Engineer: The site on this Blautia acyltransferase presents strands and loops where backbone hydrogen-bonding groups lie among greasy, polar and charged side chains. How does a 66-residue minibinder complement that mixture?

The target sequence is: MIELADNVRLSFNVTFVTHDGGTWAFRDNKRYADVIRYGKIYVGEHTFIGTGVIIMPGVTIGKRCVIGAGAVITRDIPANSVAVGVPAKVISTTEQYAEKCLKEQRTYNKEEYLRDKRKYLLEWLK

The starting binder is: MRIRISAEEIIDTVKVLQFDDDVIIFLVTTEKGSVTFRYDKKTGELTRDGDYEGSDTVKAIIDDHH

This is the structural model for those sequences.
Amino acid sequence: MIELADNVRLSFNVTFVTHDGGTWAFRDNKRYADVIRYGKIYVGEHTFIGTGVIIMPGVTIGKRCVIGAGAVITRDIPANSVAVGVPAKVISTTEQYAEKCLKEQRTYNKEEYLRDKRKYLLEWLK
Amino acid sequence: MRIRISAEEIIDTVKVLQFDDDVIIFLVTTEKGSVTFRYDKKTGELTRDGDYEGSDTVKAIIDDHH
């Protein structure tokens, strides 16, 4: 079973893996013949999941998380976390990420404004 | 909106093909074959296309509260 809570946003090519096919490698041994690995996946409210993310069986992703593109989520992700990589690791809180984005937006907008002003002036002088 | 996907058979994967303001499309792959679900967010209509007999046991429940 897969459950996405309210206001979850997914990008394209997000894959939820609910059954572990890796048991194939040892299921022909009678000791392990009945081993089945599957697990429910839950994604908490307001979480964003980037393009190409893979979520492994039995994972719970908390609310208000940011999952970086291409990540492979192999363990639970606490609420309010930014997680990236293969295997995914928490690298900051969602609040810290939001503050970084706000700071970068202000810097980018300022540089873009100054660049456009210079371009306009140069064209005008031609 | 809440989305729950389940089946009587083992689900191998669920892949998001599209997820935007107008439509949600996802592909459910089982050991027996696949089912594509399309949810129209404007009309609330959920449609499905399964490629094997008994694919109707694959269910998608979408609770869309506006």

Analyst: In the starting model, the binder's first strand pairs with the backbone of target I2 and L4, and its second runs along target N13 to T18. All structures and shifts in binding here are computed, with no measurement to confirm them.

Engineer: Each trial alters the incumbent, the best binder so far. What does V14M do in the second strand?

Analyst: It is expected to enhance affinity and is carried forward. Like valine, methionine rests against target I2 and F16 and pairs with the F16 backbone. Binder D12 gains a backbone hydrogen bond to target T18, while binder K15 leaves target N13. The longer, flexible side chain may fill the hydrophobic patch better.

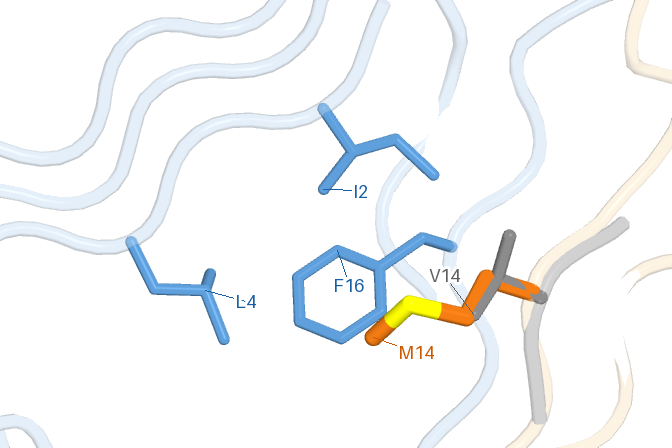
V14M near target I2, L4 and F16, with the old side chain gray, the new one orange and target residues blue. These views use one predicted model apiece and draw its polar contacts as dashes; a bond that most other predictions lack is treated as absent in the text.

Engineer: What about A60L, in the sixth strand?

Analyst: Predicted binding is stronger, so L60 joins the incumbent. Neither residue has a lasting contact with the target. Elsewhere, binder R2 gains a backbone hydrogen bond to target D6 and binder F26 meets target L10, while binder K15 loses a hydrogen bond to target N13. The benefit is presumably indirect, perhaps through the binder's own packing.

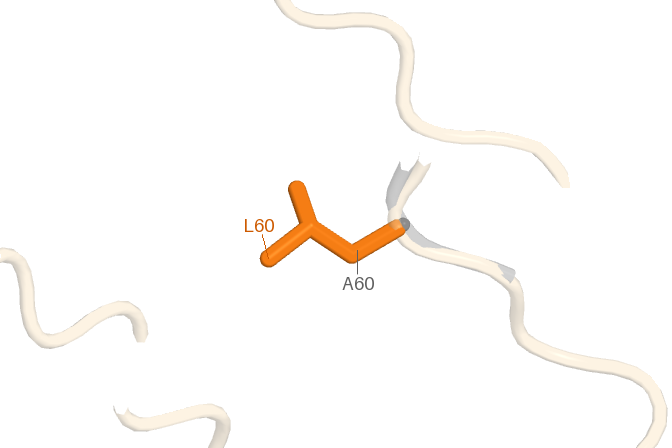
A60L, with no target residue close enough to draw.

Engineer: And D56L, in a loop?

Analyst: It is predicted to be very harmful, and D56 stays. This position has no persistent target contact either way. Binder R2, I5 and F26 lose packing against target A5, I2 and L10, respectively, although contacts form with target M1, E3 and N13. The loop may need a polar residue, but the interface offers no direct explanation.

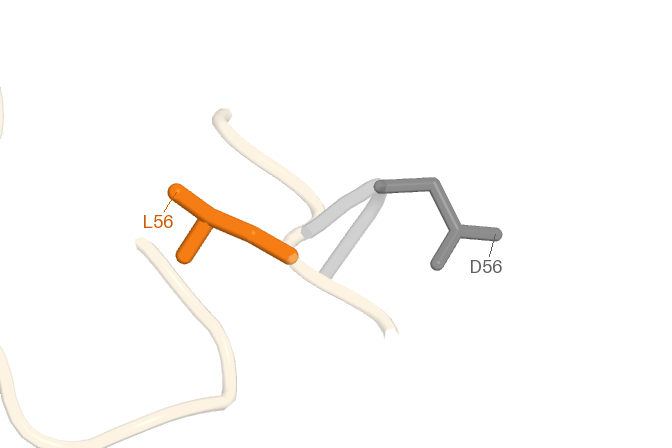
D56L, with the old binder laid onto the new pose and no target residue close enough to draw.

Engineer: How does M14W fare?

Analyst: Predicted binding is much weaker, so methionine remains. Tryptophan keeps the contacts with target I2 and F16 and also reaches target T18, forming a hydrogen bond. However, binder I5 loses its packing on target I2, and binder F26 leaves target L10. The rigid ring may be too bulky to fit without disturbing its neighbours.

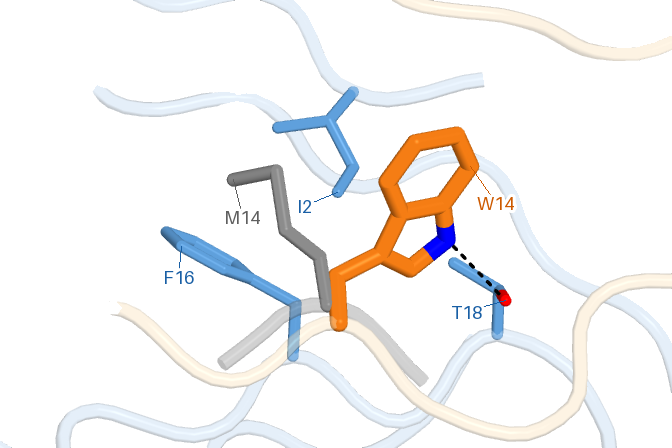
M14W beside target I2, F16 and T18.

Engineer: What happens with M1A/S6T/I11L, in and around the first strand?

Analyst: The set is predicted to be harmless but no better, and it is not kept. Binder A1 lacks methionine's backbone hydrogen bond to target D6, while T6 settles against target M1, which serine only grazes. Binder L11 preserves the backbone bond to target T18. These effects could be small or could cancel.

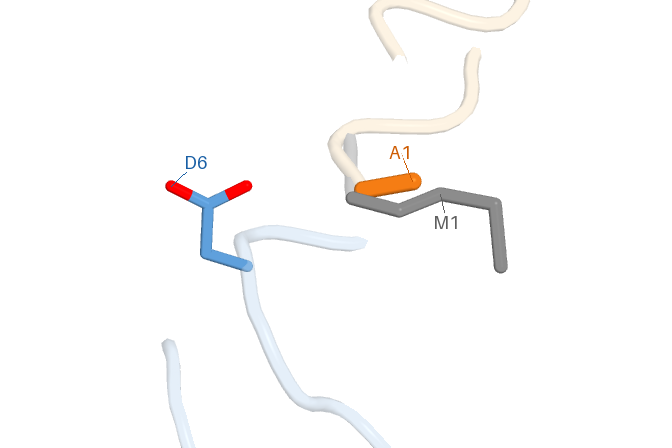
M1A near target D6.

Engineer: What does T13Y do in the second strand?

Analyst: Expected affinity is about the same, and the incumbent keeps T13. Threonine lies against target T15 and V17, whereas tyrosine retains only T15. The aromatic ring apparently offers no net advantage over a small, branched residue well suited to a strand.

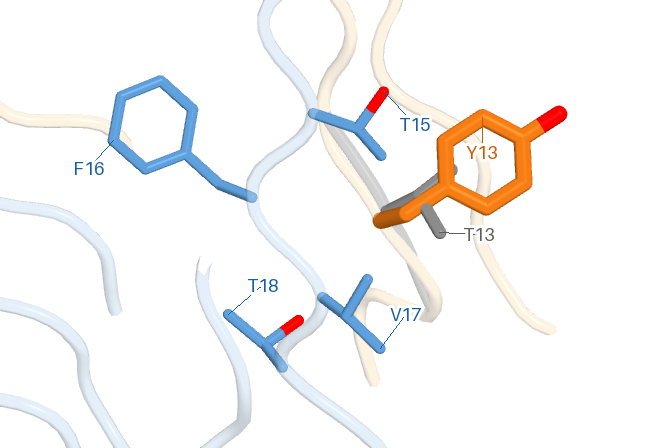
T13Y alongside target T15, F16, V17 and T18.

Engineer: And D12Q/F19Q/D20E, around that strand's ends?

Analyst: Together they are expected to reduce affinity sharply and are dropped. Binder Q12 still pairs with target T18 but touches target H19 without aspartate's hydrogen bond. Binder Q19 contacts target L10 and bonds to its backbone, yet gives up phenylalanine's contact with target R9. Binder position 20 only brushes R9 either way. The first strand also loses contacts with target I2, L4 and D6. Losing the aspartate or the ring could matter, but this trial cannot separate them.

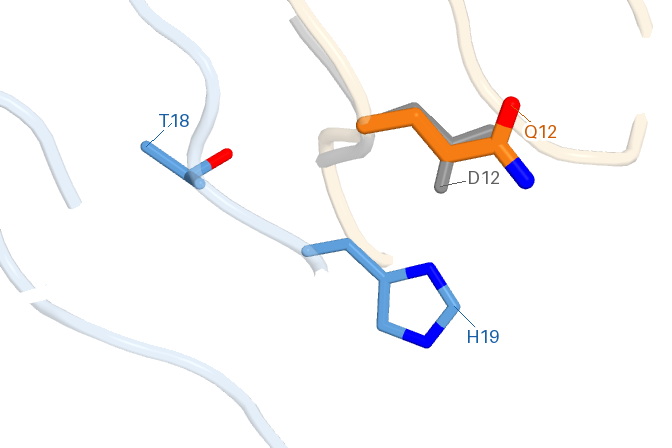
D12Q beside target T18 and H19.

Engineer: What comes of I5V/F37L/S55E?

Analyst: This combination is predicted to be helpful, and all three changes enter the incumbent. Binder V5 keeps the backbone pairing with target I2 but loses isoleucine's packing there. Binder positions 37, in the fourth strand, and 55, in a loop, make no sustained target contact before or after. Binder S6 gains contact with target M1, and binder F26 leaves target L10. These contacts do not explain the gain, and no single change can take the credit.

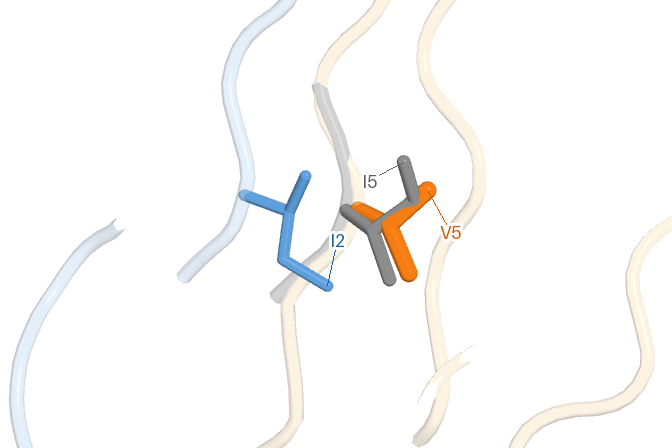
I5V next to target I2.

Engineer: How about M1F/R2H/K15R?

Analyst: Predicted binding is weaker, so the incumbent stands. Binder position 1 only skims the target with either residue. Binder H2 trades arginine's salt bridge with target E3 for a hydrogen bond and packing against target E3 and A5. Binder R15 gains contact with target N13, while binder I10 loses target Y38. The missing charge pair is a plausible cost, though it is not isolated.

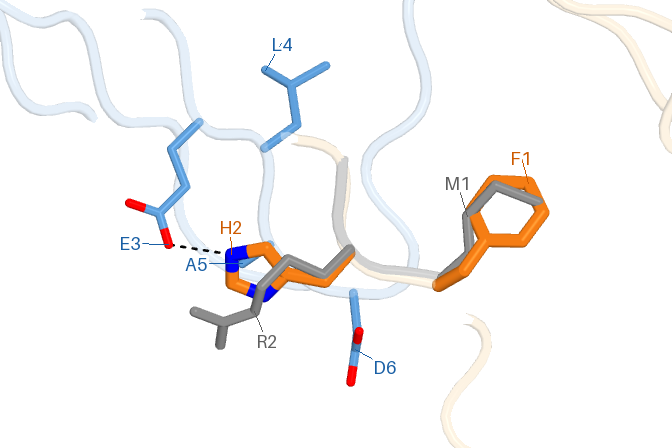
R2H and M1F near target E3, L4, A5 and D6.

Engineer: What does F19W do in the second strand?

Analyst: It is expected to reduce affinity, and F19 stays. Phenylalanine sits against target V8, R9 and L10. Tryptophan keeps R9 and L10 but exchanges V8 for target L4. This target loop seems to fit the smaller ring better.

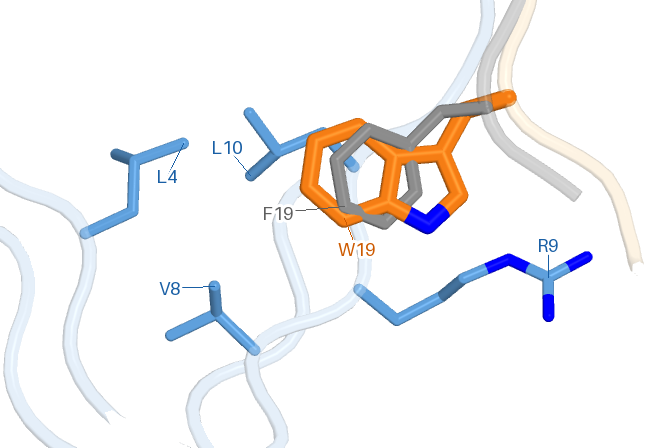
F19W among target L4, V8, R9 and L10.

Engineer: What does M14W do on the present incumbent?

Analyst: Again it is predicted to be very harmful and is rejected. Tryptophan adds target T18 to methionine's contacts with I2 and F16, now without the extra hydrogen bond. Binder F19 shifts from target V8 and R9 to L4. The similar outcome in both backgrounds suggests that the ring itself fits poorly, despite touching more of the target.

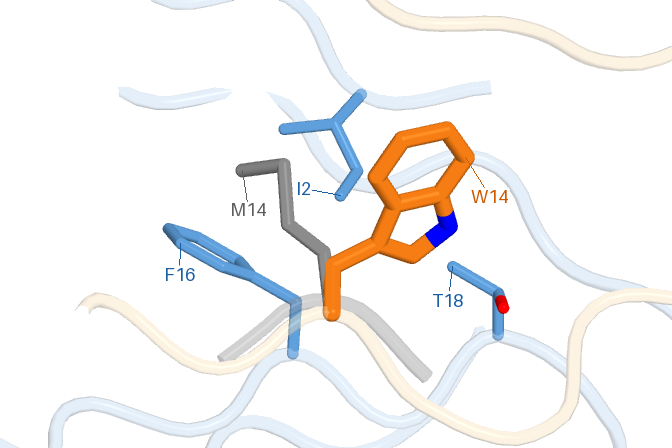
M14W with target I2, F16 and T18.

Engineer: And I3R, in the first strand?

Analyst: Predicted binding is far weaker, so I3 is retained. Isoleucine pairs with the backbone of target L4 and nestles against that residue. The arginine variant cannot be placed reliably on the target, so its contacts are unknown. A long, charged side chain probably suits this greasy spot badly.

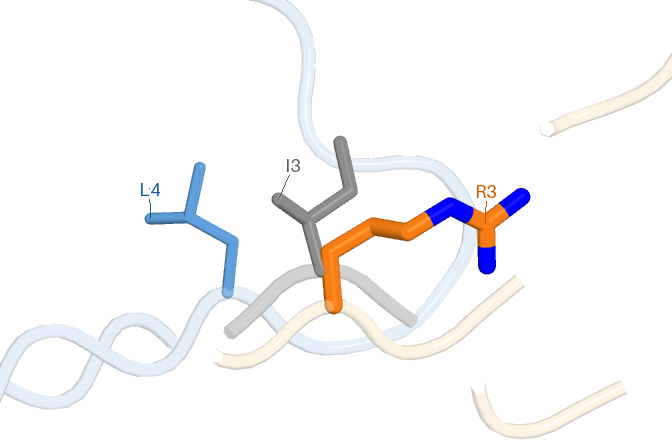
I3R near target L4.

Engineer: What about R2Y/R4M/T13E, across the first two strands?

Analyst: These changes are expected to reduce affinity and are not adopted. Binder Y2 touches and hydrogen-bonds to target E3 but cannot form arginine's salt bridge. Binder position 4 moves from target E3 to M1, and binder E13 keeps target T15 but loses V17. Contacts with target V8 and Y38 also go. Both trials that replace R2 fare worse, which hints that its charge matters, although both include other changes.

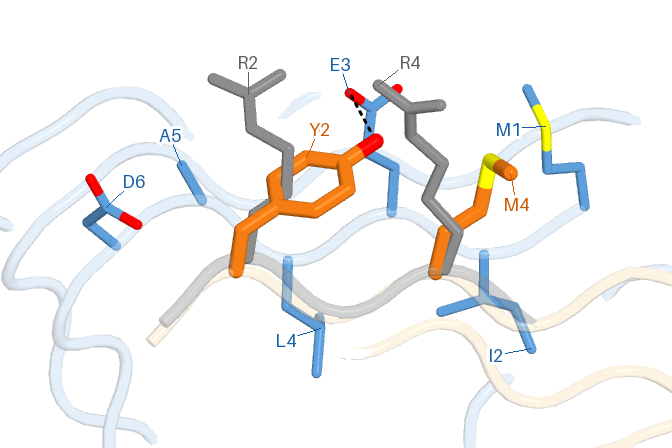
R2Y and R4M along target M1 through D6.

Engineer: How does L17E fare in the second strand?

Analyst: It is predicted to be harmful, and leucine stays. Either residue only grazes target F12. Binder K15 gains packing and a hydrogen bond with target N13, while binder I10 loses target Y38. The local contacts leave the result unexplained, though glutamate may support the strand less well.

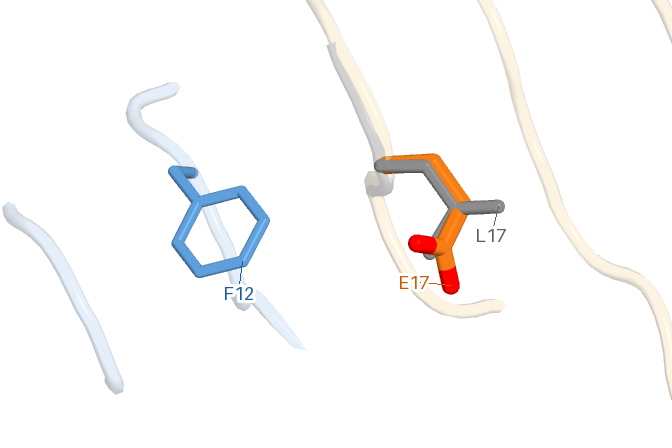
L17E near target F12.

Engineer: And its neighbour, V16A?

Analyst: Affinity is expected to fall steeply, so the incumbent keeps V16. Valine lies against target L10 and V14 while its backbone pairs with target N13 and V14. The alanine variant yields no trustworthy bound arrangement. Alanine offers less hydrophobic surface and favors strands less, so it may weaken both packing and pairing.

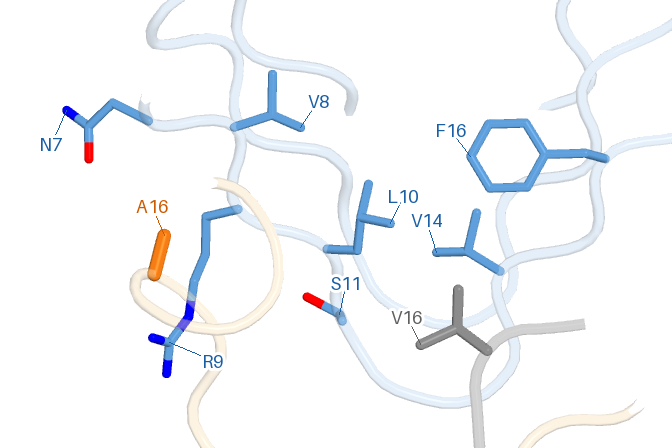
V16A laid onto the earlier design's pose, with target N7 through S11, V14 and F16.

Engineer: What happens with I10V/I11P/K15L?

Analyst: Predicted binding is much weaker, and the set is discarded. In the loop between the first two strands, binder V10 keeps target Y38 but loses H19, while binder P11 retains the backbone bond to target T18. Binder L15 gains contact with target N13, and binder T13 loses target V17. The shorter valine or proline's constrained backbone might unsettle this region, but their effects cannot be separated from that of K15L.

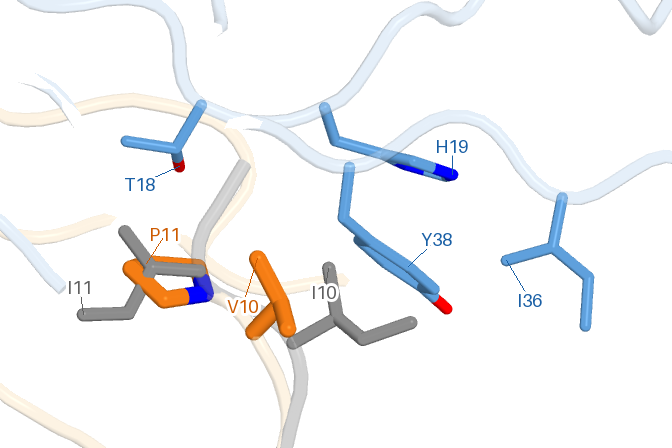
I10V and I11P near target T18, H19, I36 and Y38.

Engineer: Which design is best overall?

Analyst: It carries I5V/V14M/F37L/S55E/A60L. Its predicted binding is far stronger than the starting binder's, and its interface is modelled with confidence.

Its sequence is: MRIRVSAEEIIDTMKVLQFDDDVIIFLVTTEKGSVTLRYDKKTGELTRDGDYEGEDTVKLIIDDHH

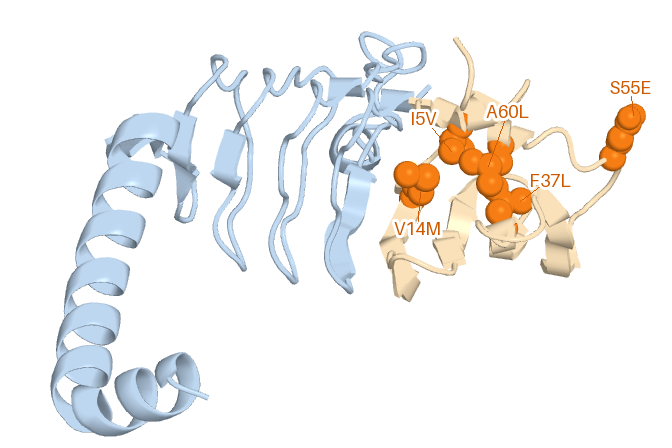
The whole final complex, with the target pale blue, the binder pale orange and side chains that differ from the start as orange spheres.

Engineer: What does this target want from a binder?

Analyst: The predictions favor two strands that pair with the target's backbone, using binder positions 3 and 5 in one and 12, 14 and 16 in the other. Well-sized hydrophobic side chains support that pairing: binder I3 against target L4, flexible M14 against target I2 and F16, branched V16 against target L10 and V14, and aromatic F19 against target V8 to L10.

Around these, the favored design pairs binder R2 with target E3, D12 with target H19, and I10 with target H19 and Y38, though that evidence comes from combined changes. The salt bridge from binder D21 to target R9 is untested.

The predictions argue against arginine at binder position 3, tryptophan at 14 or 19, alanine at 16 and glutamate at 17. Away from the interface they favor L60 and keeping D56. Added contacts alone are a poor guide to predicted affinity, and side chains that fit the paired strands appear to matter more.